Client: My target is a DUF2203 domain-containing protein from Pseudobdellovibrionaceae, possibly just one domain of it: MHSFVHIEDRKIFSLAEAQRILPIIQKITEKAQKETQVLVQQLELIQQVDAQRSKVLEIRIDEIMNQWRGQISRLGGIPQGVWVVDFDHGNGLYCWKYPEMNIYCEHGYQDGFTGRRYLKTPTA

The starting binder is a nanobody: EVQLLESGGGLVQPGGSLRLSCAASGRTDGVYVMGWFRQAPGKGREFVATISLSSGSTYYGDSVKGRFTISRDNSKNTAYLQMNSLRAEDTAVYYCAARKVPGLSSGSEYDVDYWGQGTQVTVSS

Backbone model:
Amino acid sequence: MHSFVHIEDRKIFSLAEAQRILPIIQKITEKAQKETQVLVQQLELIQQVDAQRSKVLEIRIDEIMNQWRGQISRLGGIPQGVWVVDFDHGNGLYCWKYPEMNIYCEHGYQDGFTGRRYLKTPTA
Amino acid sequence: EVQLLESGGGLVQPGGSLRLSCAASGRTDGVYVMGWFRQAPGKGREFVATISLSSGSTYYGDSVKGRFTISRDNSKNTAYLQMNSLRAEDTAVYYCAARKVPGLSSGSEYDVDYWGQGTQVTVSS
Repeated sequence: MHSFVHIEDRKIFSLAEAQRILPIIQKITEKAQKETQVLVQQLELIQQVDAQRSKVLEIRIDEIMNQWRGQISRLGGIPQGVWVVDFDHGNGLYCWKYPEMNIYCEHGYQDGFTGRRYLKTPTA
Repeated sequence: EVQLLESGGGLVQPGGSLRLSCAASGRTDGVYVMGWFRQAPGKGREFVATISLSSGSTYYGDSVKGRFTISRDNSKNTAYLQMNSLRAEDTAVYYCAARKVPGLSSGSEYDVDYWGQGTQVTVSS
């Protein structure tokens, strides 16, 4: 049995720890998003007339996204979708989406991005 | 934003066929991939098939390859799932899915930006 769960399940974040690595997550994600955006713009110009070139661009976009997922995973984040990163905190997942400035939200393990809710603040 | 309207579900005998349709409406100019996921009772959502609206490239889950065919009609913003040689194991709610990001390498439900309401497919004698 192959155990990728073994690596990801052991990384538990406090909010402070997640906020501390967030600038690196943001930088990695911004780079991937910008590279992808260039290719998407090219795709929009040709997609109605050149299916083969569209396929080549799609493959390249897939490569960038897979590289991004690997980079996020190596930092202990959970790449959930474009451009969403979750951080396991033991009772659920902190949830960040590019270009959010901070980690504002969390959701349960089974709730996904659409079930995210704002973190409670003691002073608010 | 984008609304997905599924049709074509129903009751069918084993070995039979059904064709599902999913019409996309609203602000569809940023949708690059359409596809289908399914959910049987007590199970998680399973990837079924995707098609690129740009290239026409298709990708299938292992359990349906060879039996199901995904296609599109870009003039109608519609994707179709032709389901042949249906088995009891194909019984599920089928969800149309749409993505605003190109590429076909991910069958992850977390890459889906828009979901349809689901249509029931029941394969029973």

Where does it sit?

Consultant: On a mostly helical surface, where the target's hydrophobic V40, L43, I61 and M65 lie beside its acidic E44, E58 and D62. The binder's CDR1 meets E44, CDR2 reaches Q47 and E58, and CDR3 covers the hydrophobic patch and D62. Numbering is sequential along each chain, with no antibody scheme. All structures and outcomes here are computed, not measured.

Client: Is the first candidate, S52R, a weaker or stronger binder?

Consultant: Much weaker, by prediction. The binder's S52, in CDR2, hydrogen-bonds to the target's E58. Arginine might seem a natural partner for glutamate, but no reliable pose emerges, perhaps for lack of room. The starting design remains our reference.

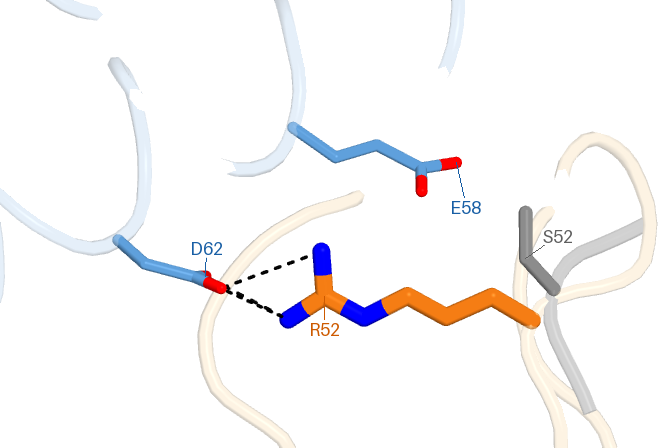
S52R near the target's E58 and D62, with the old side chain gray, the new one orange and target residues blue. Only one of the repeated predictions is pictured each time, with dashes for its possible hydrogen bonds; the text follows the consensus of the predictions, so the two can differ.

Client: Which direction does binding move with P102Y?

Consultant: Upward, in the prediction. This CDR3 proline rests against the target's V40, L43 and I61. Tyrosine keeps L43 and I61 and adds E58, and its broad ring plausibly covers the patch better, although neighbouring binder residues lose some hydrophobic contacts. This becomes the reference.

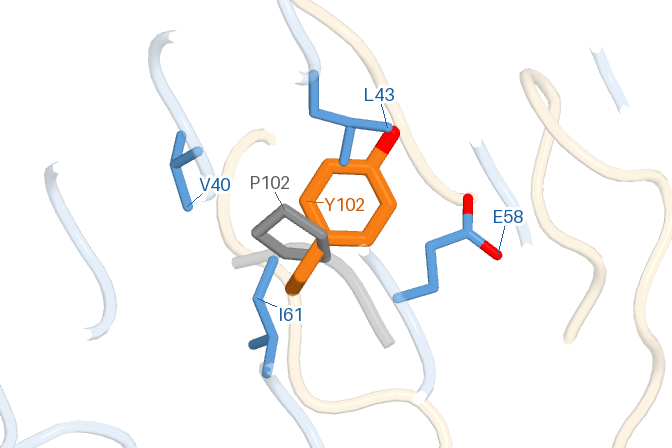
P102Y with the target's V40, L43, E58 and I61.

Client: How does S52G/S57K affect the favourability of binding?

Consultant: Its predicted favourability rises sharply. Glycine gives up the hydrogen bond to the target's E58, while lysine at 57, replacing a CDR2 serine that only grazed the target, forms a salt bridge with D62. The pose shifts: the binder's S54 gains a backbone hydrogen bond to E58, and its Y32 leaves E44. Glycine may allow the closer approach, but this candidate cannot separate the mutations. Both join P102Y in the reference.

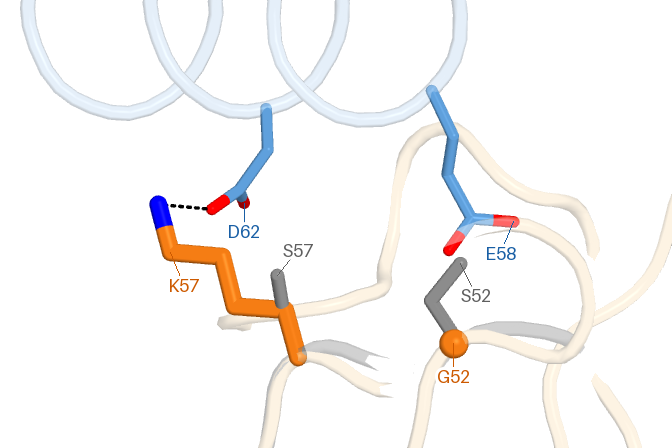
S52G/S57K with the target's E58 and D62, the old binder overlaid on the new pose.

Client: With L53V/D111T, would the complex be more or less stable?

Consultant: Far less stable, as modelled. The binder's D111, in CDR3, lies against the target's G81 and V82 and hydrogen-bonds to V82's backbone; threonine holds no lasting contact. The binder docks differently, with CDR2 position 53 going from brushing the target's E58 to a backbone hydrogen bond with E44. Either mutation could be responsible.

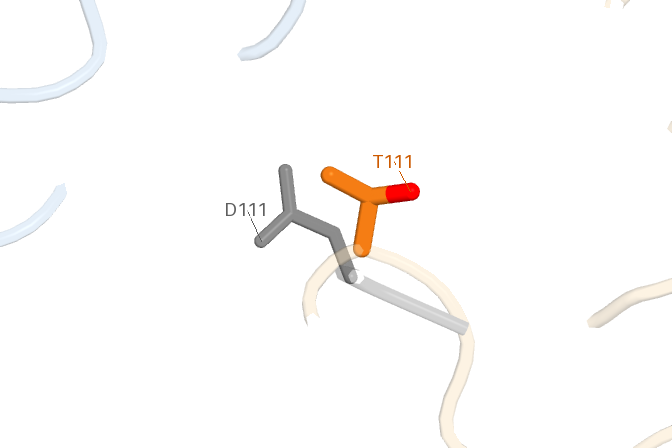
D111T, the old binder overlaid on the new pose, with no target residue near enough to draw.

Client: Would V31R disrupt binding?

Consultant: Yes, predicted binding weakens. In CDR1, valine touches the target's L43 and E44. Arginine gains a salt bridge to E44 but loses L43, so an exposed charge pair may be poor compensation for hydrophobic contact.

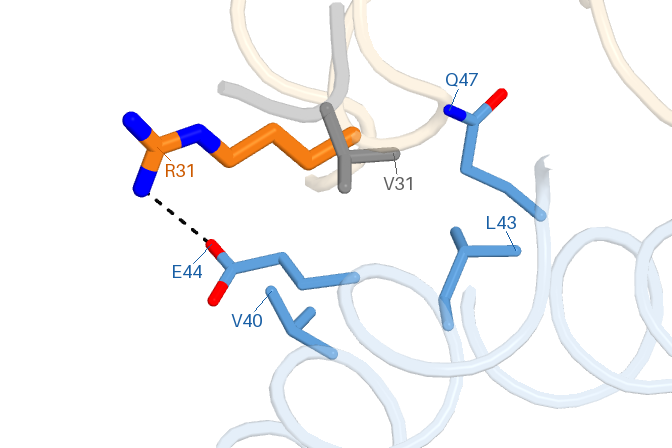
V31R with the target's V40, L43, E44 and Q47.

Client: Does S55Y/S108Y improve binding, or is it a liability?

Consultant: It's a serious predicted liability. The binder's S55, in CDR2, nestles against the target's K55, E58 and I59, hydrogen-bonding to E58 through both backbone and side chain. Tyrosine loses the side-chain bond. In CDR3, position 108 trades a hydrogen bond to the target's Q80 backbone for one to F113's, plus broader packing. Meanwhile the binder's Y102 loses the target's T36 and M65, so the added bulk may unseat existing contacts.

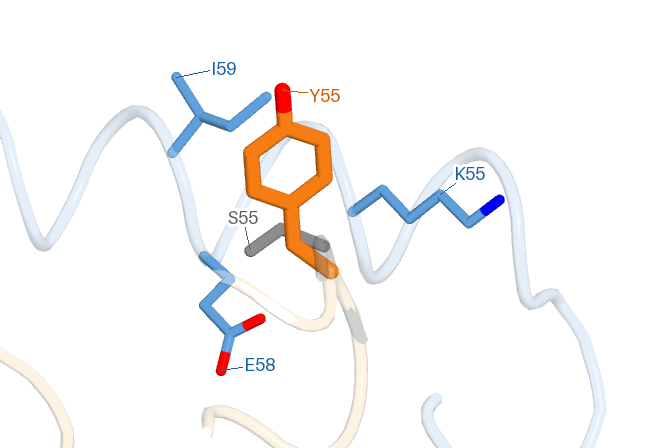
S55Y with the target's K55, E58 and I59.

Client: Weaker or stronger with L104I/Y110W?

Consultant: Neither; the prediction is about level. Both are in CDR3. Isoleucine keeps leucine's packing on the target's E58 and D62 and adds a backbone hydrogen bond to D62. Tyrosine at 110 lies on the target's G112 and T114, whereas tryptophan spreads across Q80, V84, F113 and their neighbours. But the binder's Y59 loses the target's D62, so gains and losses may cancel. The reference stays.

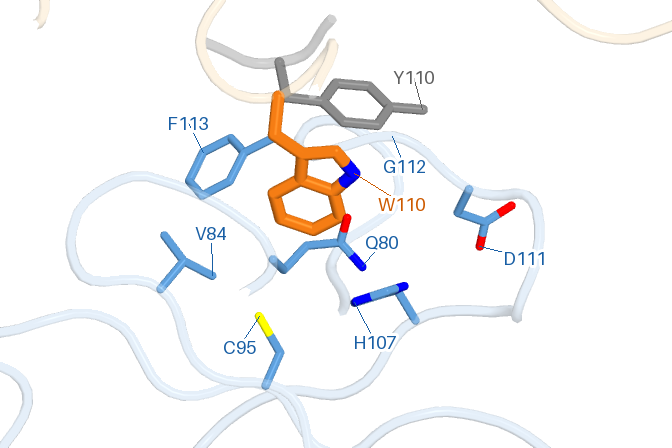
Y110W with target residues including Q80, V84, G112 and F113.

Client: Which way does binding go with S55K/L104E?

Consultant: Steeply downward in the model, with no dependable pose. The original serine and leucine both touch the target's E58. Glutamate at 104 would face that acid and D62, while lysine would crowd in beside the target's own K55. Repulsion is plausible at either spot.

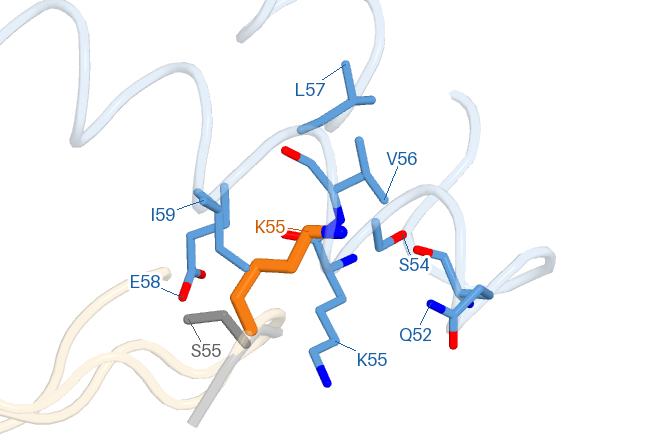
S55K overlaid on the reference pose, with target residues including K55, E58 and I59.

Client: What does Y102I do to the favourability of binding?

Consultant: It goes down, by prediction. In the reference pose, the binder's Y102 spans the target's T36, V40, M65, V82 and W83. Isoleucine reaches only I61, suggesting that hydrophobicity without the ring's reach is insufficient.

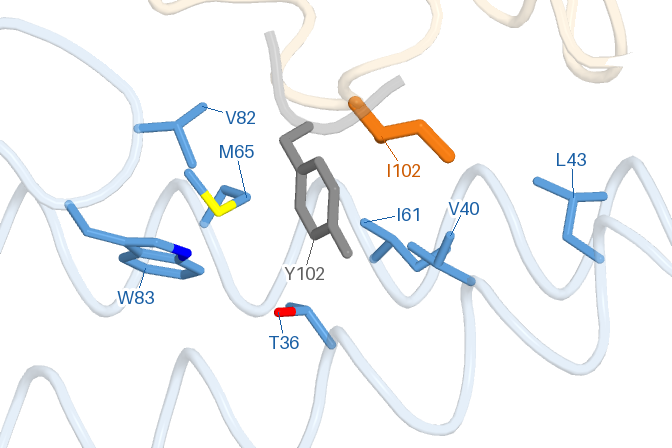
Y102I with target residues including V40, I61, M65, V82 and W83.

Client: Would Y102H make the complex more or less stable?

Consultant: Much less stable, the model suggests. Histidine keeps a ring but only skims the target's M65 and V82. Being smaller and more polar than tyrosine, it probably suits this greasy patch poorly.

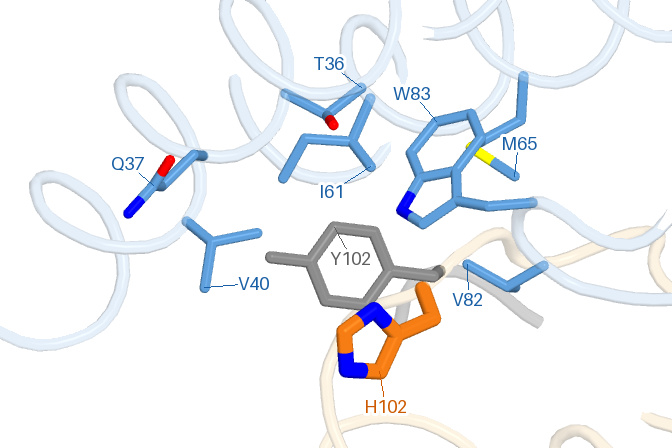
Y102H with target residues including T36, V40, M65, V82 and W83.

Client: Would L104R disrupt binding?

Consultant: Yes, severely in the prediction, leaving no convincing pose. The target's E58 and D62 look inviting for arginine, but leucine presumably packs along their carbon stems, where a long, charged group may not fit.

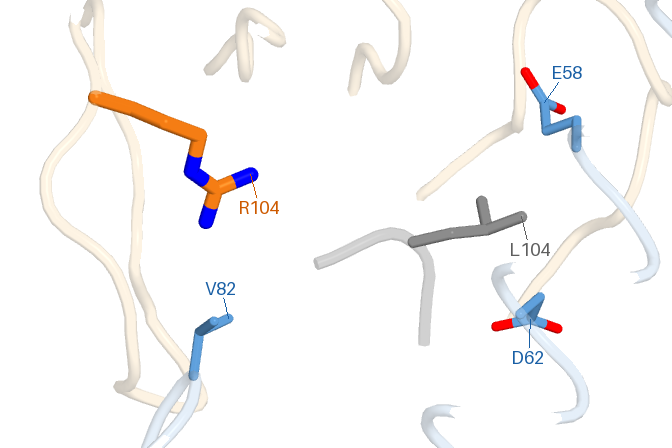
L104R overlaid on the reference pose, with the target's E58, D62 and V82.

Client: Is S55G an improvement or a liability?

Consultant: A major predicted liability, and the pose becomes uncertain. Glycine removes the hydroxyl that bonds to the target's E58, along with side-chain packing near K55 and I59, and may loosen the loop. Since this mutation stands alone, it points to the serine itself mattering.

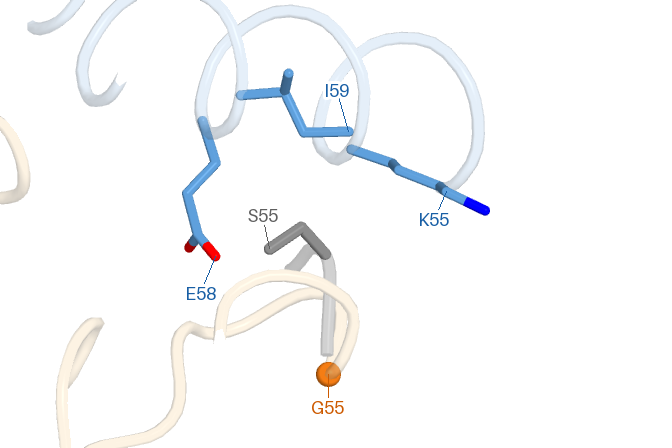
S55G overlaid on the reference pose, with the target's K55, E58 and I59.

Client: Is the binder weaker or stronger with V31I/L104R?

Consultant: Far weaker, as computed, with no trustworthy pose. Valine's packing on the target's L43 and E44 and leucine's on E58 and D62 are both at stake. L104R does this alone, so we learn little about isoleucine at 31.

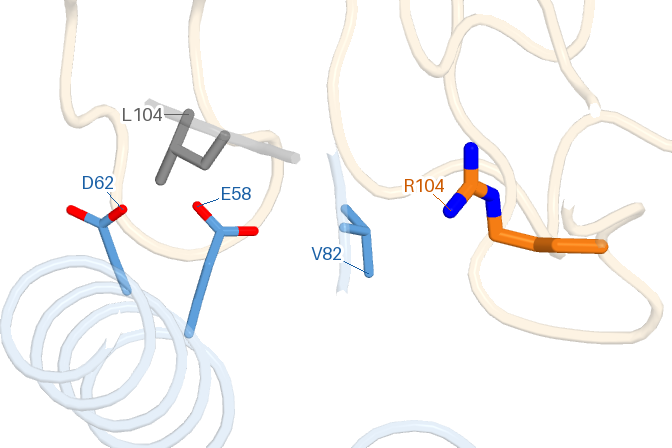
L104R from this pair, overlaid on the reference pose, with the target's E58, D62 and V82.

Client: Where does binding move with G56I/Y59N?

Consultant: Well downward, by prediction. Both are in CDR2. Tyrosine at 59 hydrogen-bonds to the target's D62 and N66, and the shorter asparagine keeps neither. Isoleucine, replacing a glycine that scarcely meets the target's E58, packs against A51 and K55. The pose shifts, and the binder's S55 loses its bonds to E58. Either mutation might dislodge the loop.

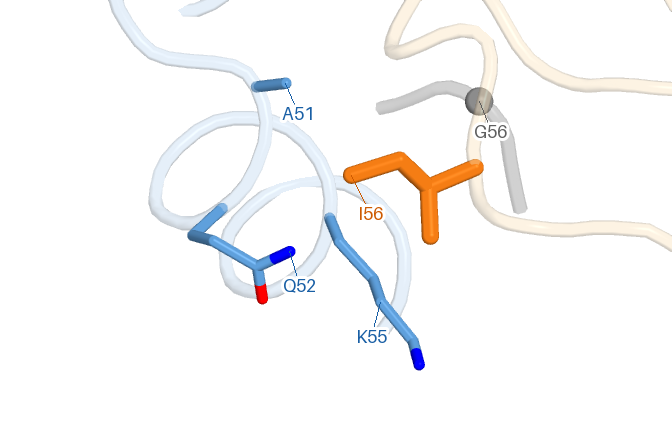
G56I with the target's A51, Q52 and K55, the old binder overlaid on the new pose.

Client: How is the favourability of binding affected by K57Q?

Consultant: It drops heavily in the prediction. Neutral glutamine loses the salt bridge to the target's D62 and merely brushes K55 and E58. The pose shifts, and the binder's Y59 stops packing on D62. This isolates the lysine and suggests that its charge helps anchor CDR2.

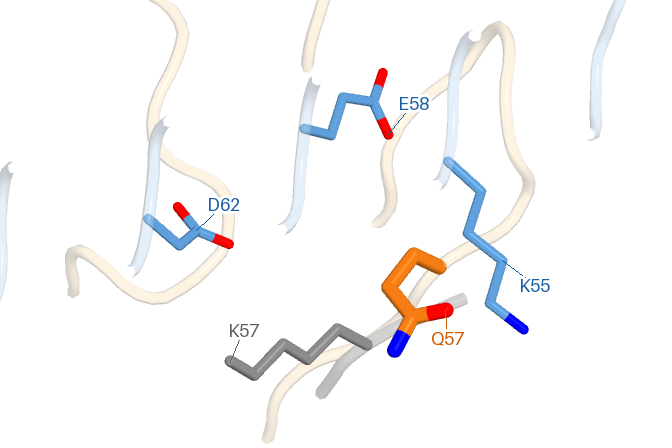
K57Q with the target's K55, E58 and D62.

Client: More or less stable with Y59D/Y102F?

Consultant: The modelled complex is far less stable. Aspartate at 59 loses tyrosine's bonds to the target's D62 and N66 and may be repelled by D62. Phenylalanine at 102 keeps the target's V40 but moves from T36, M65, V82 and W83 toward L43, E58 and I61. With both changed, we cannot say what the hydroxyl at 102 is worth.

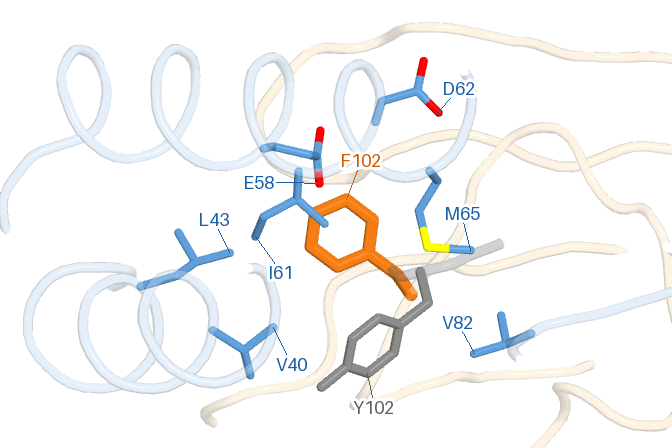
Y102F with target residues including V40, L43, E58, I61 and M65.

Client: Would S55K/Y102V disrupt binding?

Consultant: Yes, predicted binding suffers badly, and no pose is credible. Lysine removes the hydroxyl that bonds to the target's E58, and valine is probably too short to span the hydrophobic patch. Their separate shares are unknown.

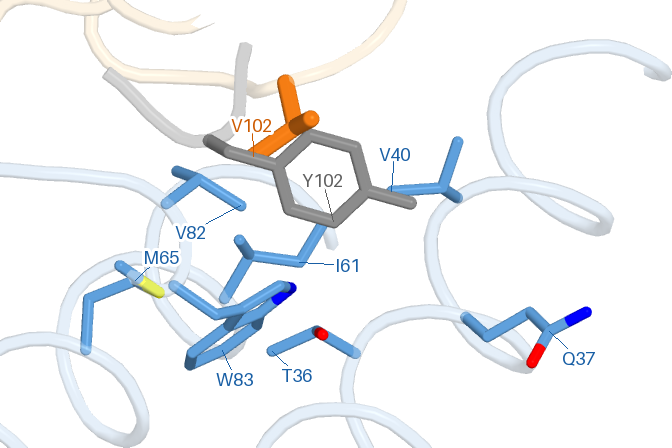
Y102V with target residues including T36, V40, M65, V82 and W83.

Client: Which design comes out best overall?

Consultant: The one carrying S52G/S57K/P102Y, predicted to bind far better than the start, with a confidently modelled interface: EVQLLESGGGLVQPGGSLRLSCAASGRTDGVYVMGWFRQAPGKGREFVATIGLSSGKTYYGDSVKGRFTISRDNSKNTAYLQMNSLRAEDTAVYYCAARKVYGLSSGSEYDVDYWGQGTQVTVSS

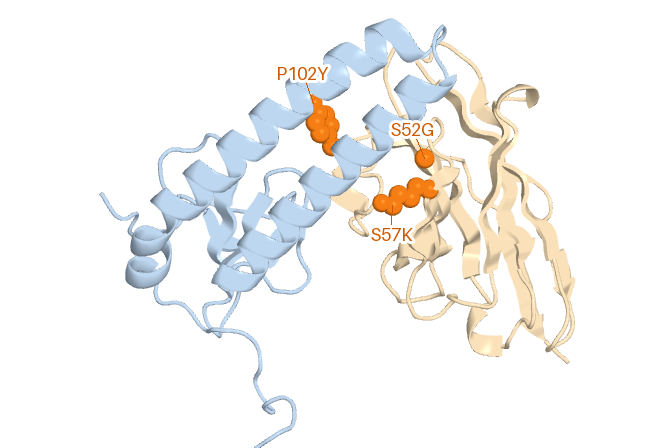
The final complex, target pale blue and binder pale orange, with side chains that differ from the start as orange spheres.

Client: So what does this target want from a binder?

Consultant: The predictions favor a large aromatic on the target's V40, M65, V82 and W83 patch, with tyrosine the best tried at binder position 102. For the target's acidic E58 and D62, they favor precisely placed partners: serine at 55, lysine at 57 and a leucine-like side chain at 104. They also favor a small residue at 52 and valine at 31. The binder's Y59 and D111 look worth keeping, though each is only changed alongside another mutation.

They disfavor smaller side chains at 102, losing the hydroxyl at 55 or the charge at 57, and arginine at 31, 52 or 104. On this acidic surface, positive charge seems to help only where it fits, and extra contacts alone do not ensure better predicted binding.